User: The target is ketohydroxyglutarate aldolase from Nostocales: MSTVNIVVSVDDEHLHQILDAVTNLQAAGMSVENVMPEVGVISGSVDSTQLETLSQIEGVAAVEISRNMRAI

The starting minibinder has 86 residues: SEEEELEEFKEWFERVMEEMKEELAPEFDEEMYEAMRGILALAKSKYKKKKKLSKSELRELVEKRMRKGFPDLFEQFKAIMEKHKQ

Predicted complex (target, then binder):
């Protein structure tokens, strides 16, 4: 059980409804730290066991584990 | 092969990110880094869903999202991309 930092991208068809995706991601356990509506990216953290669940949410095109910029 | 093309795109994209980090700091912050990581994930997803995209189509996808998200830095981003032509 480990918390991982993630970025979530929203598909083109759901960009105008990105806040619905944020709500659903939060309901699935994502701690949302930033929402970039023009880019279509939502960042935050989640228990690693939930990654597949998040990727199946409507409007979510992809979920990827990320590290902060300083950990290149 | 399709896997090789996607890996080449990923490597190219990571080189562009590294140069943006070097040339645009401090303007290239954590938010922009996260945005670019999310755009890469989107591009990989579109490529894998049997929508065969050329390298120029993948590049255009990146440009469209970056232009909308970071209009003030887009010309600098584009200059870096032109420097690293695929």
């Amino acid at each position: 059980m480990s918390t991982v930092n993630i970025v979530v991208s929203v598909d083109d068809e759901h960009l105008h409804q990105i806040l619905d995706a944020v709500t659903n991601l939060q309901a699935a356990g994502m701690s949302v730290e930033n929402v970039m509506p023009e880019v279509g990216v939502i960042s935050g953290s989640v228990d690693s066991t939930q990654l597949e669940t998040l990727s199946q949410i409507e409007g979510v095109a992809a979920v990827e584990i990320s590290r902060n910029m300083r950990a290149i | 092969s399709e896997e090789e093309e996607l890996e080449e795109f990923k490597e190219w994209f990571e080189r562009v990110m590294e140069e943006m980090k070097e040339e645009l700091a401090p303007e290239f912050d954590e938010e922009m880094y996260e945005a670019m990581r999310g755009i890469l994930a989107l591009a990989k997803s579109k490529y894998k869903k049997k929508k065969k995209l050329s390298k120029s189509e993948l590049r255009e996808l990146v440009e469209k999202r970056m232009r909308k998200g970071f209009p003030d830095l887009f010309e600098q981003f584009k200059a870096i991309m032109e420097k690293h032509k695929q």

Where does it sit?

Advisor: Its second helix lies across target strands bearing Val7, Ser9, Met36 and Glu64, while its third reaches the target loops carrying Asp12, Glu38 and Val39. Several binder side chains gather around target Met69. All structures and binding effects here are computed, with no experimental test.

User: Each candidate builds on the template, the best design so far. What does Glu30Lys+Gly38Asn+Ala41Ile do?

Advisor: It is predicted to be strongly deleterious, with no reliable binding pose. Binder Gly38 lies just above target Val7, Ser9 and Val41, so asparagine may not fit, though the other substitutions could also contribute.

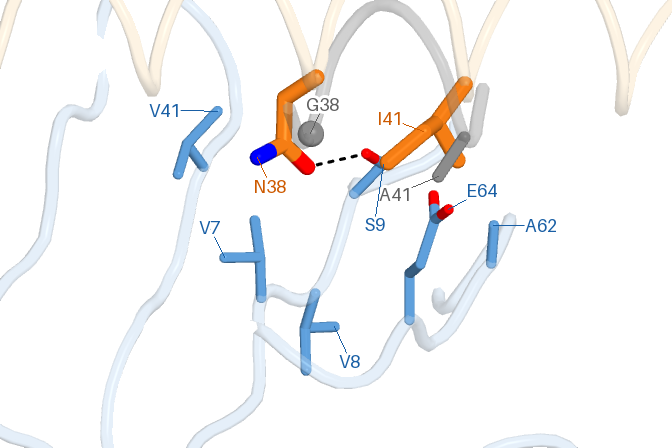
Gly38Asn+Ala41Ile near target Val7, Ser9 and Glu64, with old side chains gray, new ones orange and target residues blue. In every panel, a dashed line is a polar contact in that particular model; the text follows the consensus of the predictions, so the two can differ.

User: And Tyr33Phe+Lys46Leu+Lys68Asn+Gly69Ala?

Advisor: This set is predicted to be highly deleterious. Phe33 still rests on target Met69 and Ala69 meets target Val39, but Leu46 loses the salt bridge to target Asp12, and Asn68 hardly reaches target Glu38. Binder Arg37 also loses its bridge to target Glu64, suggesting that charge pairing matters.

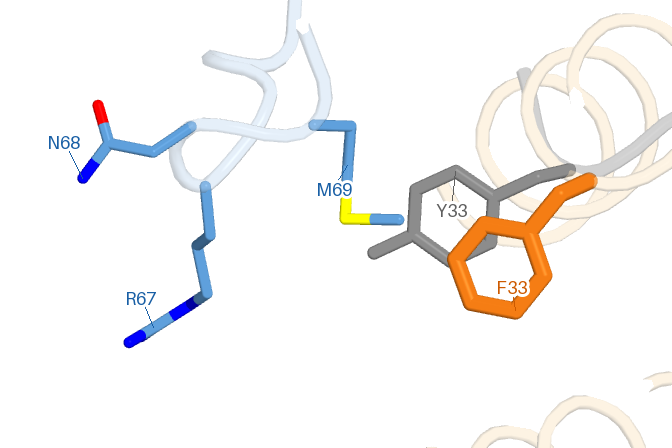
Tyr33Phe beside target Arg67, Asn68 and Met69.

User: What about Tyr33Phe+Glu34Asp+Leu42Val?

Advisor: The prediction is strongly deleterious. Binder Glu34 hydrogen-bonds to target Ser43, whereas the shorter aspartate bonds to target Ser66 instead. Contacts at binder positions 33 and 42 change little, so lost reach may be responsible.

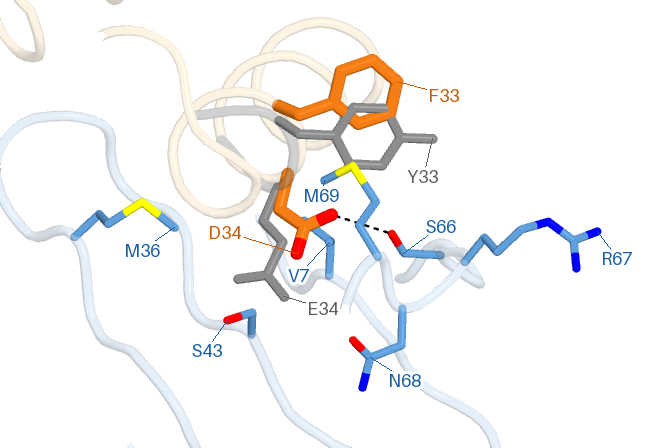
Glu34Asp+Tyr33Phe near target Ser43, Ser66 and Met69.

User: Gly38Phe+Ile39Gln+Leu42Phe+Phe70Ser?

Advisor: These are predicted to be severely deleterious, and no convincing complex forms. A ring at binder position 38 may crowd the strands, while polar residues replace two hydrophobic partners of target Val39.

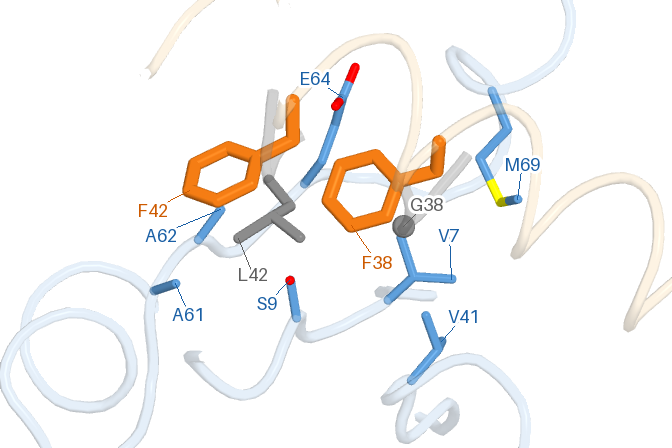
Gly38Phe+Leu42Phe near target Val7, Ser9 and Ala61.

User: How does Glu31Ser+Ser45Glu+Lys52Gly+Lys68Arg fare?

Advisor: It is predicted to be neutral, so the starting design remains the template. Arg68 adds a salt bridge and a backbone hydrogen bond with target Glu38. However, Ser31 gives up packing against target Met36, and Glu45 loses the hydrogen bond to target Ala61. Gains and losses may cancel.

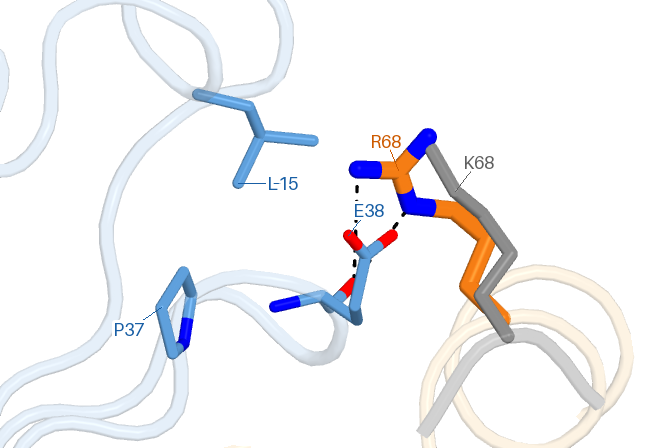
Lys68Arg beside target Leu15, Pro37 and Glu38.

User: And Glu30Lys+Glu34Ile+Ala41Asp+Ser45Leu?

Advisor: A strongly deleterious effect is predicted. Lys30 leaves target Met69, and the hydrophobic Ile34 and Leu45 cannot keep the hydrogen bonds to target Ser43 and Ala61. Asp41 also puts negative charge beside target Glu64, probably repelling it.

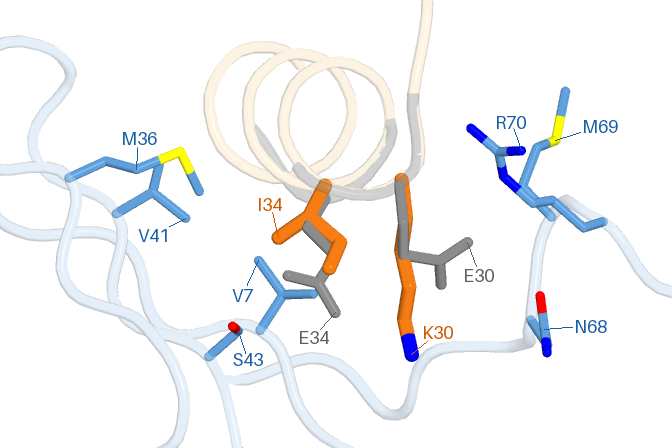
Glu34Ile+Glu30Lys near target Val7, Ser43 and Met69.

User: Tyr33Met+Glu34Ile+Ser45Trp+Arg65Trp?

Advisor: This candidate is predicted to be highly deleterious and cannot be placed reliably. Binder Arg65 pairs with target Asp12 and hydrogen-bonds to the backbone of target Val10 and Val39, a network that uncharged tryptophan is unlikely to reproduce.

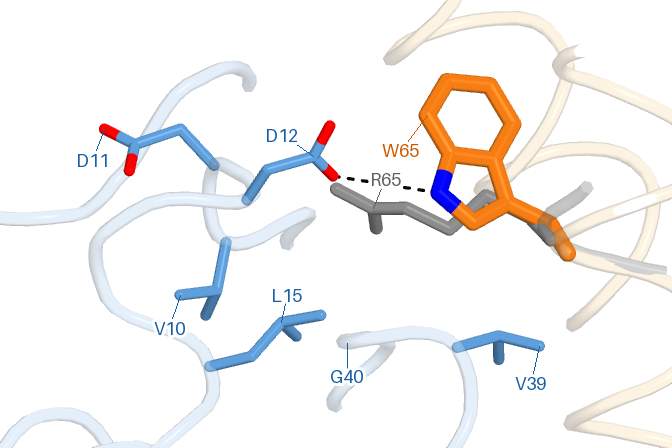
Arg65Trp near target Val10, Asp12 and Val39.

User: What of Lys21Glu+Glu34Ile+Gly38Asn?

Advisor: It is predicted to be severely deleterious, with an uncertain pose. Plausible causes include crowding by Asn38 and the inability of Ile34 to hydrogen-bond to target Ser43.

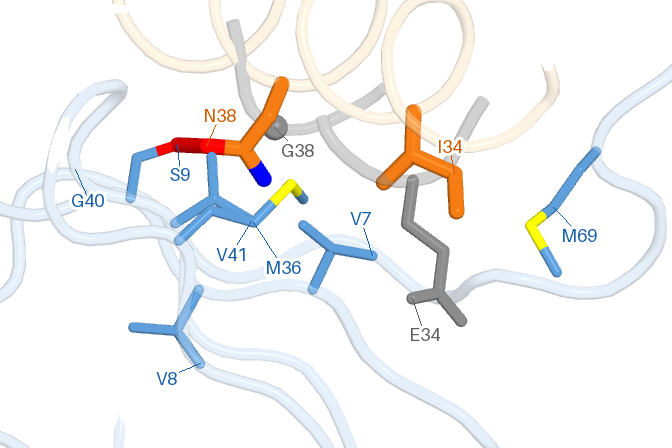
Glu34Ile+Gly38Asn near target Val7, Ser9 and Met36.

User: And Phe28Gly+Ala41Ser+Lys44Asp?

Advisor: Together they are predicted to be strongly deleterious. Ser41 gains a hydrogen bond to target Glu64, but the salt bridges from binder positions 37 and 44 disappear. Removing the Phe28 ring costs a contact with target Met69, which binder Tyr33 also releases.

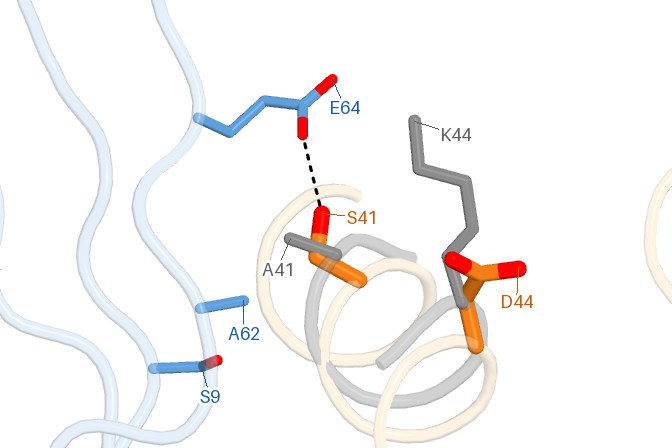
Ala41Ser+Lys44Asp near target Ser9, Ala62 and Glu64.

User: Glu18Arg+Tyr33Val+Ala35Trp+Arg37Ala?

Advisor: The predicted effect is highly deleterious. Val33 no longer reaches target Met69, and Ala37 trades the bridge to target Glu64 for nonpolar contacts. Bulky Trp35 touches target Val39 but loses target Met36, and may displace binder Ile39, whose packing disappears.

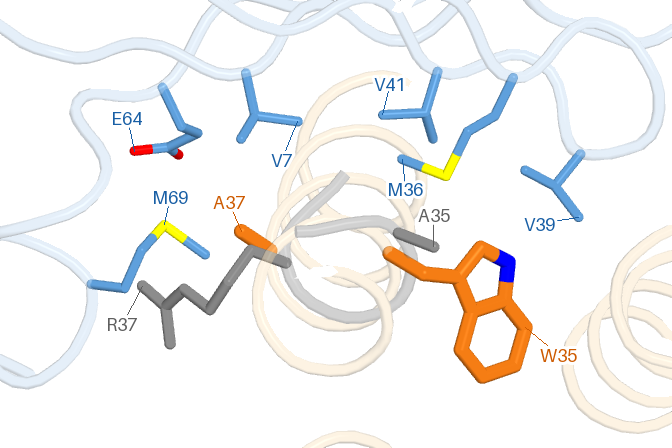
Ala35Trp+Arg37Ala near target Met36, Val39 and Glu64.

User: How about Arg37Ala+Gly38His+Lys44Leu+Ser45Arg?

Advisor: This is predicted to be severely deleterious, leaving no dependable pose. Both positive partners of target Glu64 are removed, and histidine probably needs more room than binder position 38 offers.

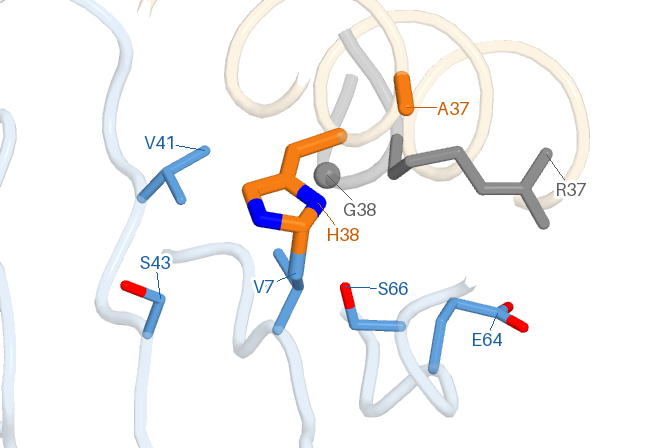
Gly38His+Arg37Ala near target Val7, Val41 and Glu64.

User: And Arg37Met+Lys44Arg+Phe70Tyr?

Advisor: The combination is predicted to be beneficial and becomes the template. Met37 exchanges a salt bridge to target Glu64 for packing against target Val7, while Arg44 keeps its own bridge to that glutamate. Tyr70 covers target Val39 as phenylalanine does. One positive partner may satisfy the acid, freeing binder position 37 for hydrophobic contact, though no substitution is isolated.

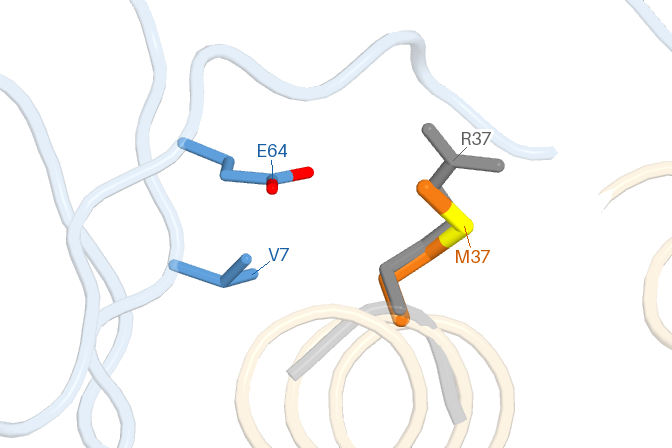
Arg37Met beside target Val7 and Glu64.

User: Glu30Lys+Gly38Leu+Ala41Trp+Tyr70Phe?

Advisor: Against the new template, this is predicted to be strongly deleterious, with no trustworthy pose. Leucine and tryptophan replace two tiny residues facing the target strands and may hold the helix away.

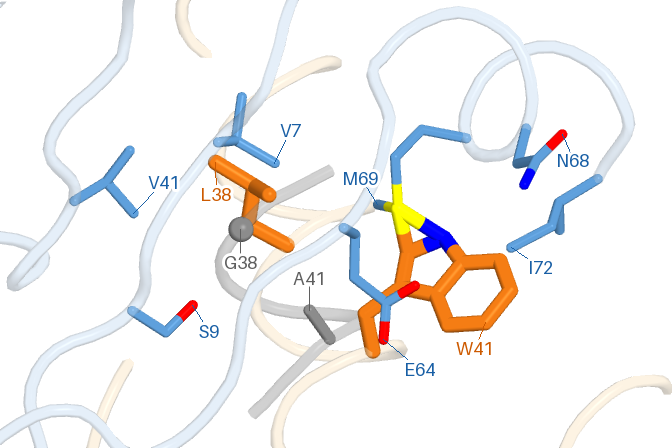
Ala41Trp+Gly38Leu near target Ser9, Val41 and Glu64.

User: What about Glu30Met+Ile39Glu+Gly69Ile?

Advisor: A highly deleterious outcome is predicted. Met30 settles against target Met69, but binder Phe28 loses that contact. Charged Glu39 gives up packing against target Val39, which Ile69 now meets. Binder Arg65 loses its bonds to target Val10 and Asp12, perhaps because the added bulk shifts its helix.

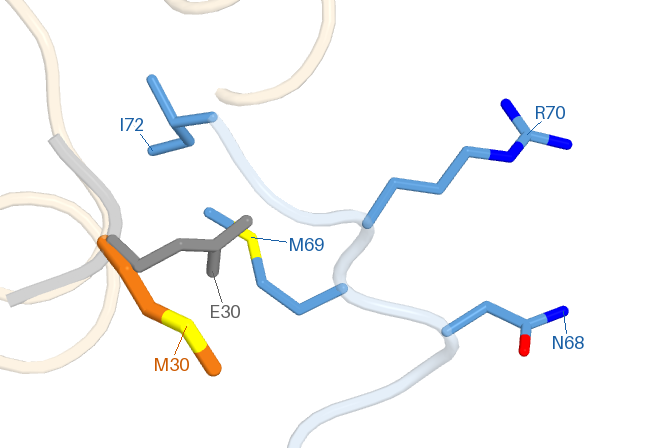
Glu30Met near target Asn68, Met69 and Ile72.

User: And Glu5Thr+Leu61Ile+Met66Leu+Lys68Arg?

Advisor: These are predicted to be beneficial, and all four enter the template. Arg68 keeps lysine's salt bridge to target Glu38, packs against target Leu15, and hydrogen-bonds to the backbone of target Pro37 and Glu38, although binder Lys21 leaves target Met69. Arginine's broad, donor-rich tip plausibly suits this loop. Yet it also appears in the neutral candidate, so the other three substitutions, which make no lasting target contact, may help indirectly.

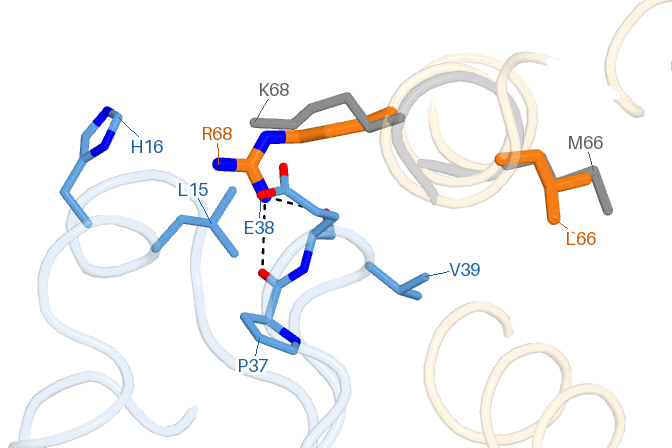
Lys68Arg+Met66Leu near target Leu15, Pro37 and Glu38.

User: Glu31Pro+Tyr33Trp+Ala35Leu+Arg65Glu?

Advisor: The prediction is severely deleterious, without a credible pose. Glu65 would put an acid beside target Asp12 and forfeit arginine's backbone bonds, while Pro31 cannot keep the hydrogen bond to target Asn34.

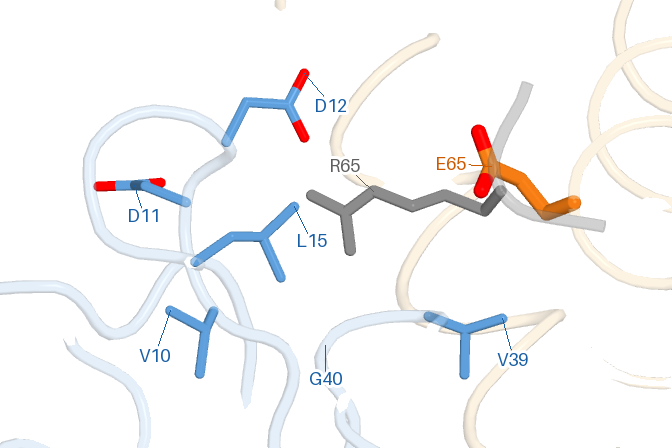
Arg65Glu near target Val10, Asp12 and Leu15.

User: How does Leu42Asn+Arg68Phe+Gly69Arg fare?

Advisor: It is predicted to be strongly deleterious. Phe68 still lies against target Glu38 but makes none of arginine's polar bonds. Arg69 adds packing on that loop, yet binder Arg65 loses its bond to target Val10. The extra packing apparently cannot compensate.

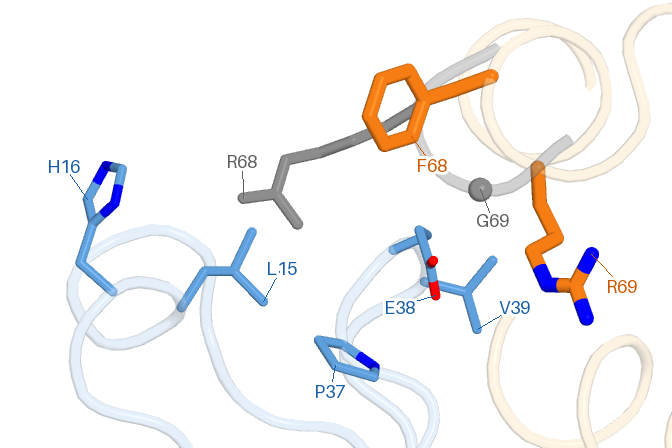
Arg68Phe+Gly69Arg near target Pro37, Glu38 and Val39.

User: And Ile39Leu+Arg44Lys+Tyr70Asp?

Advisor: This trio is predicted to be highly deleterious. Lys44 preserves the bridge to target Glu64, but Leu39 and Asp70 only graze target Val39, and binder Ala35 loses its packing there too. Uncovering that valine is the likely cost.

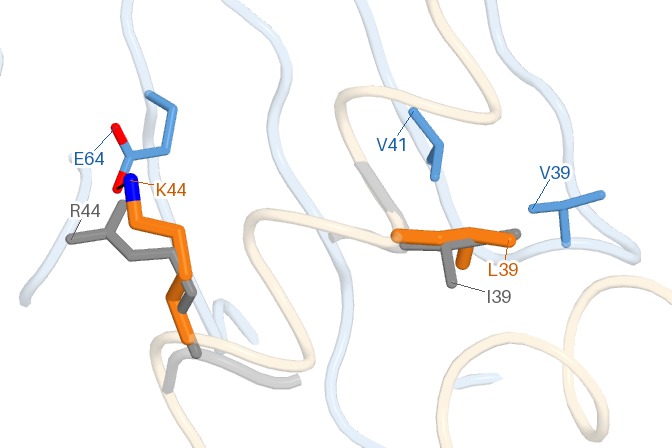
Ile39Leu+Arg44Lys near target Val39, Val41 and Glu64.

User: Tyr33Phe+Leu42Ala+Arg68Lys+Gly69Ala?

Advisor: A strongly deleterious result is predicted. Phe33 and Ala69 gain contacts, but Lys68 only brushes target Glu38, the smaller Ala42 retreats from the strands, and binder Arg65 leaves target Leu15. Losing the Arg68 network may outweigh the gains.

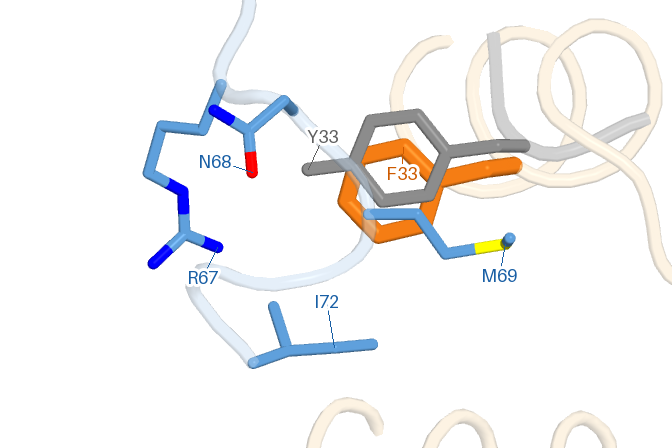
Tyr33Phe near target Asn68, Met69 and Ile72.

User: Which design is best overall?

Advisor: The predictions favor the one carrying Arg37Met+Lys44Arg+Phe70Tyr and Glu5Thr+Leu61Ile+Met66Leu+Lys68Arg: SEEETLEEFKEWFERVMEEMKEELAPEFDEEMYEAMMGILALARSKYKKKKKLSKSELREIVEKRLRRGYPDLFEQFKAIMEKHKQ

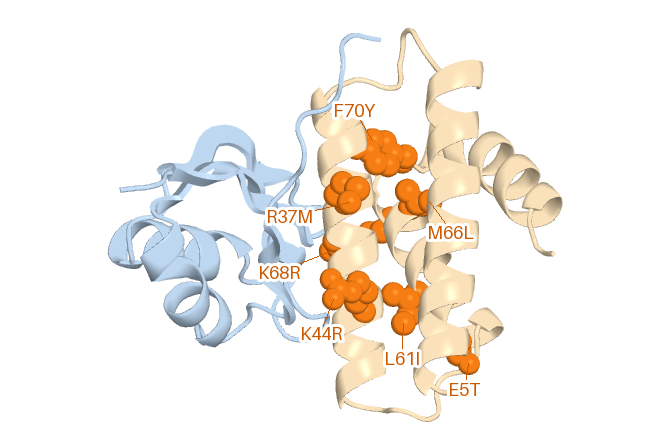
The final complex, with the target pale blue, the binder pale orange and side chains that differ from the start as orange spheres.

User: What does this target want from a binder?

Advisor: The predictions favor positive side chains facing its acids: binder Arg65 and Lys46 at target Asp12, Arg68 at target Glu38, and Arg44 at target Glu64. Arginine seems especially suited to positions 65 and 68, where it also bonds to the target backbone.

They also favor hydrophobic cover, with binder Ala35, Ile39 and an aromatic residue at 70 around target Val39, Met37 on target Val7, and Phe28 and Tyr33 on target Met69. Binder Glu31, Glu34 and Ser45 supply hydrogen bonds along the strands.

Because substitutions always come in groups, individual preferences are inferences. Still, the predictions favor keeping glycine at binder positions 38 and 69 and alanine at 35 and 41. They argue against adding bulk there, placing acids opposite the target's acids, replacing Arg65, or putting polar groups where the binder covers target Val39.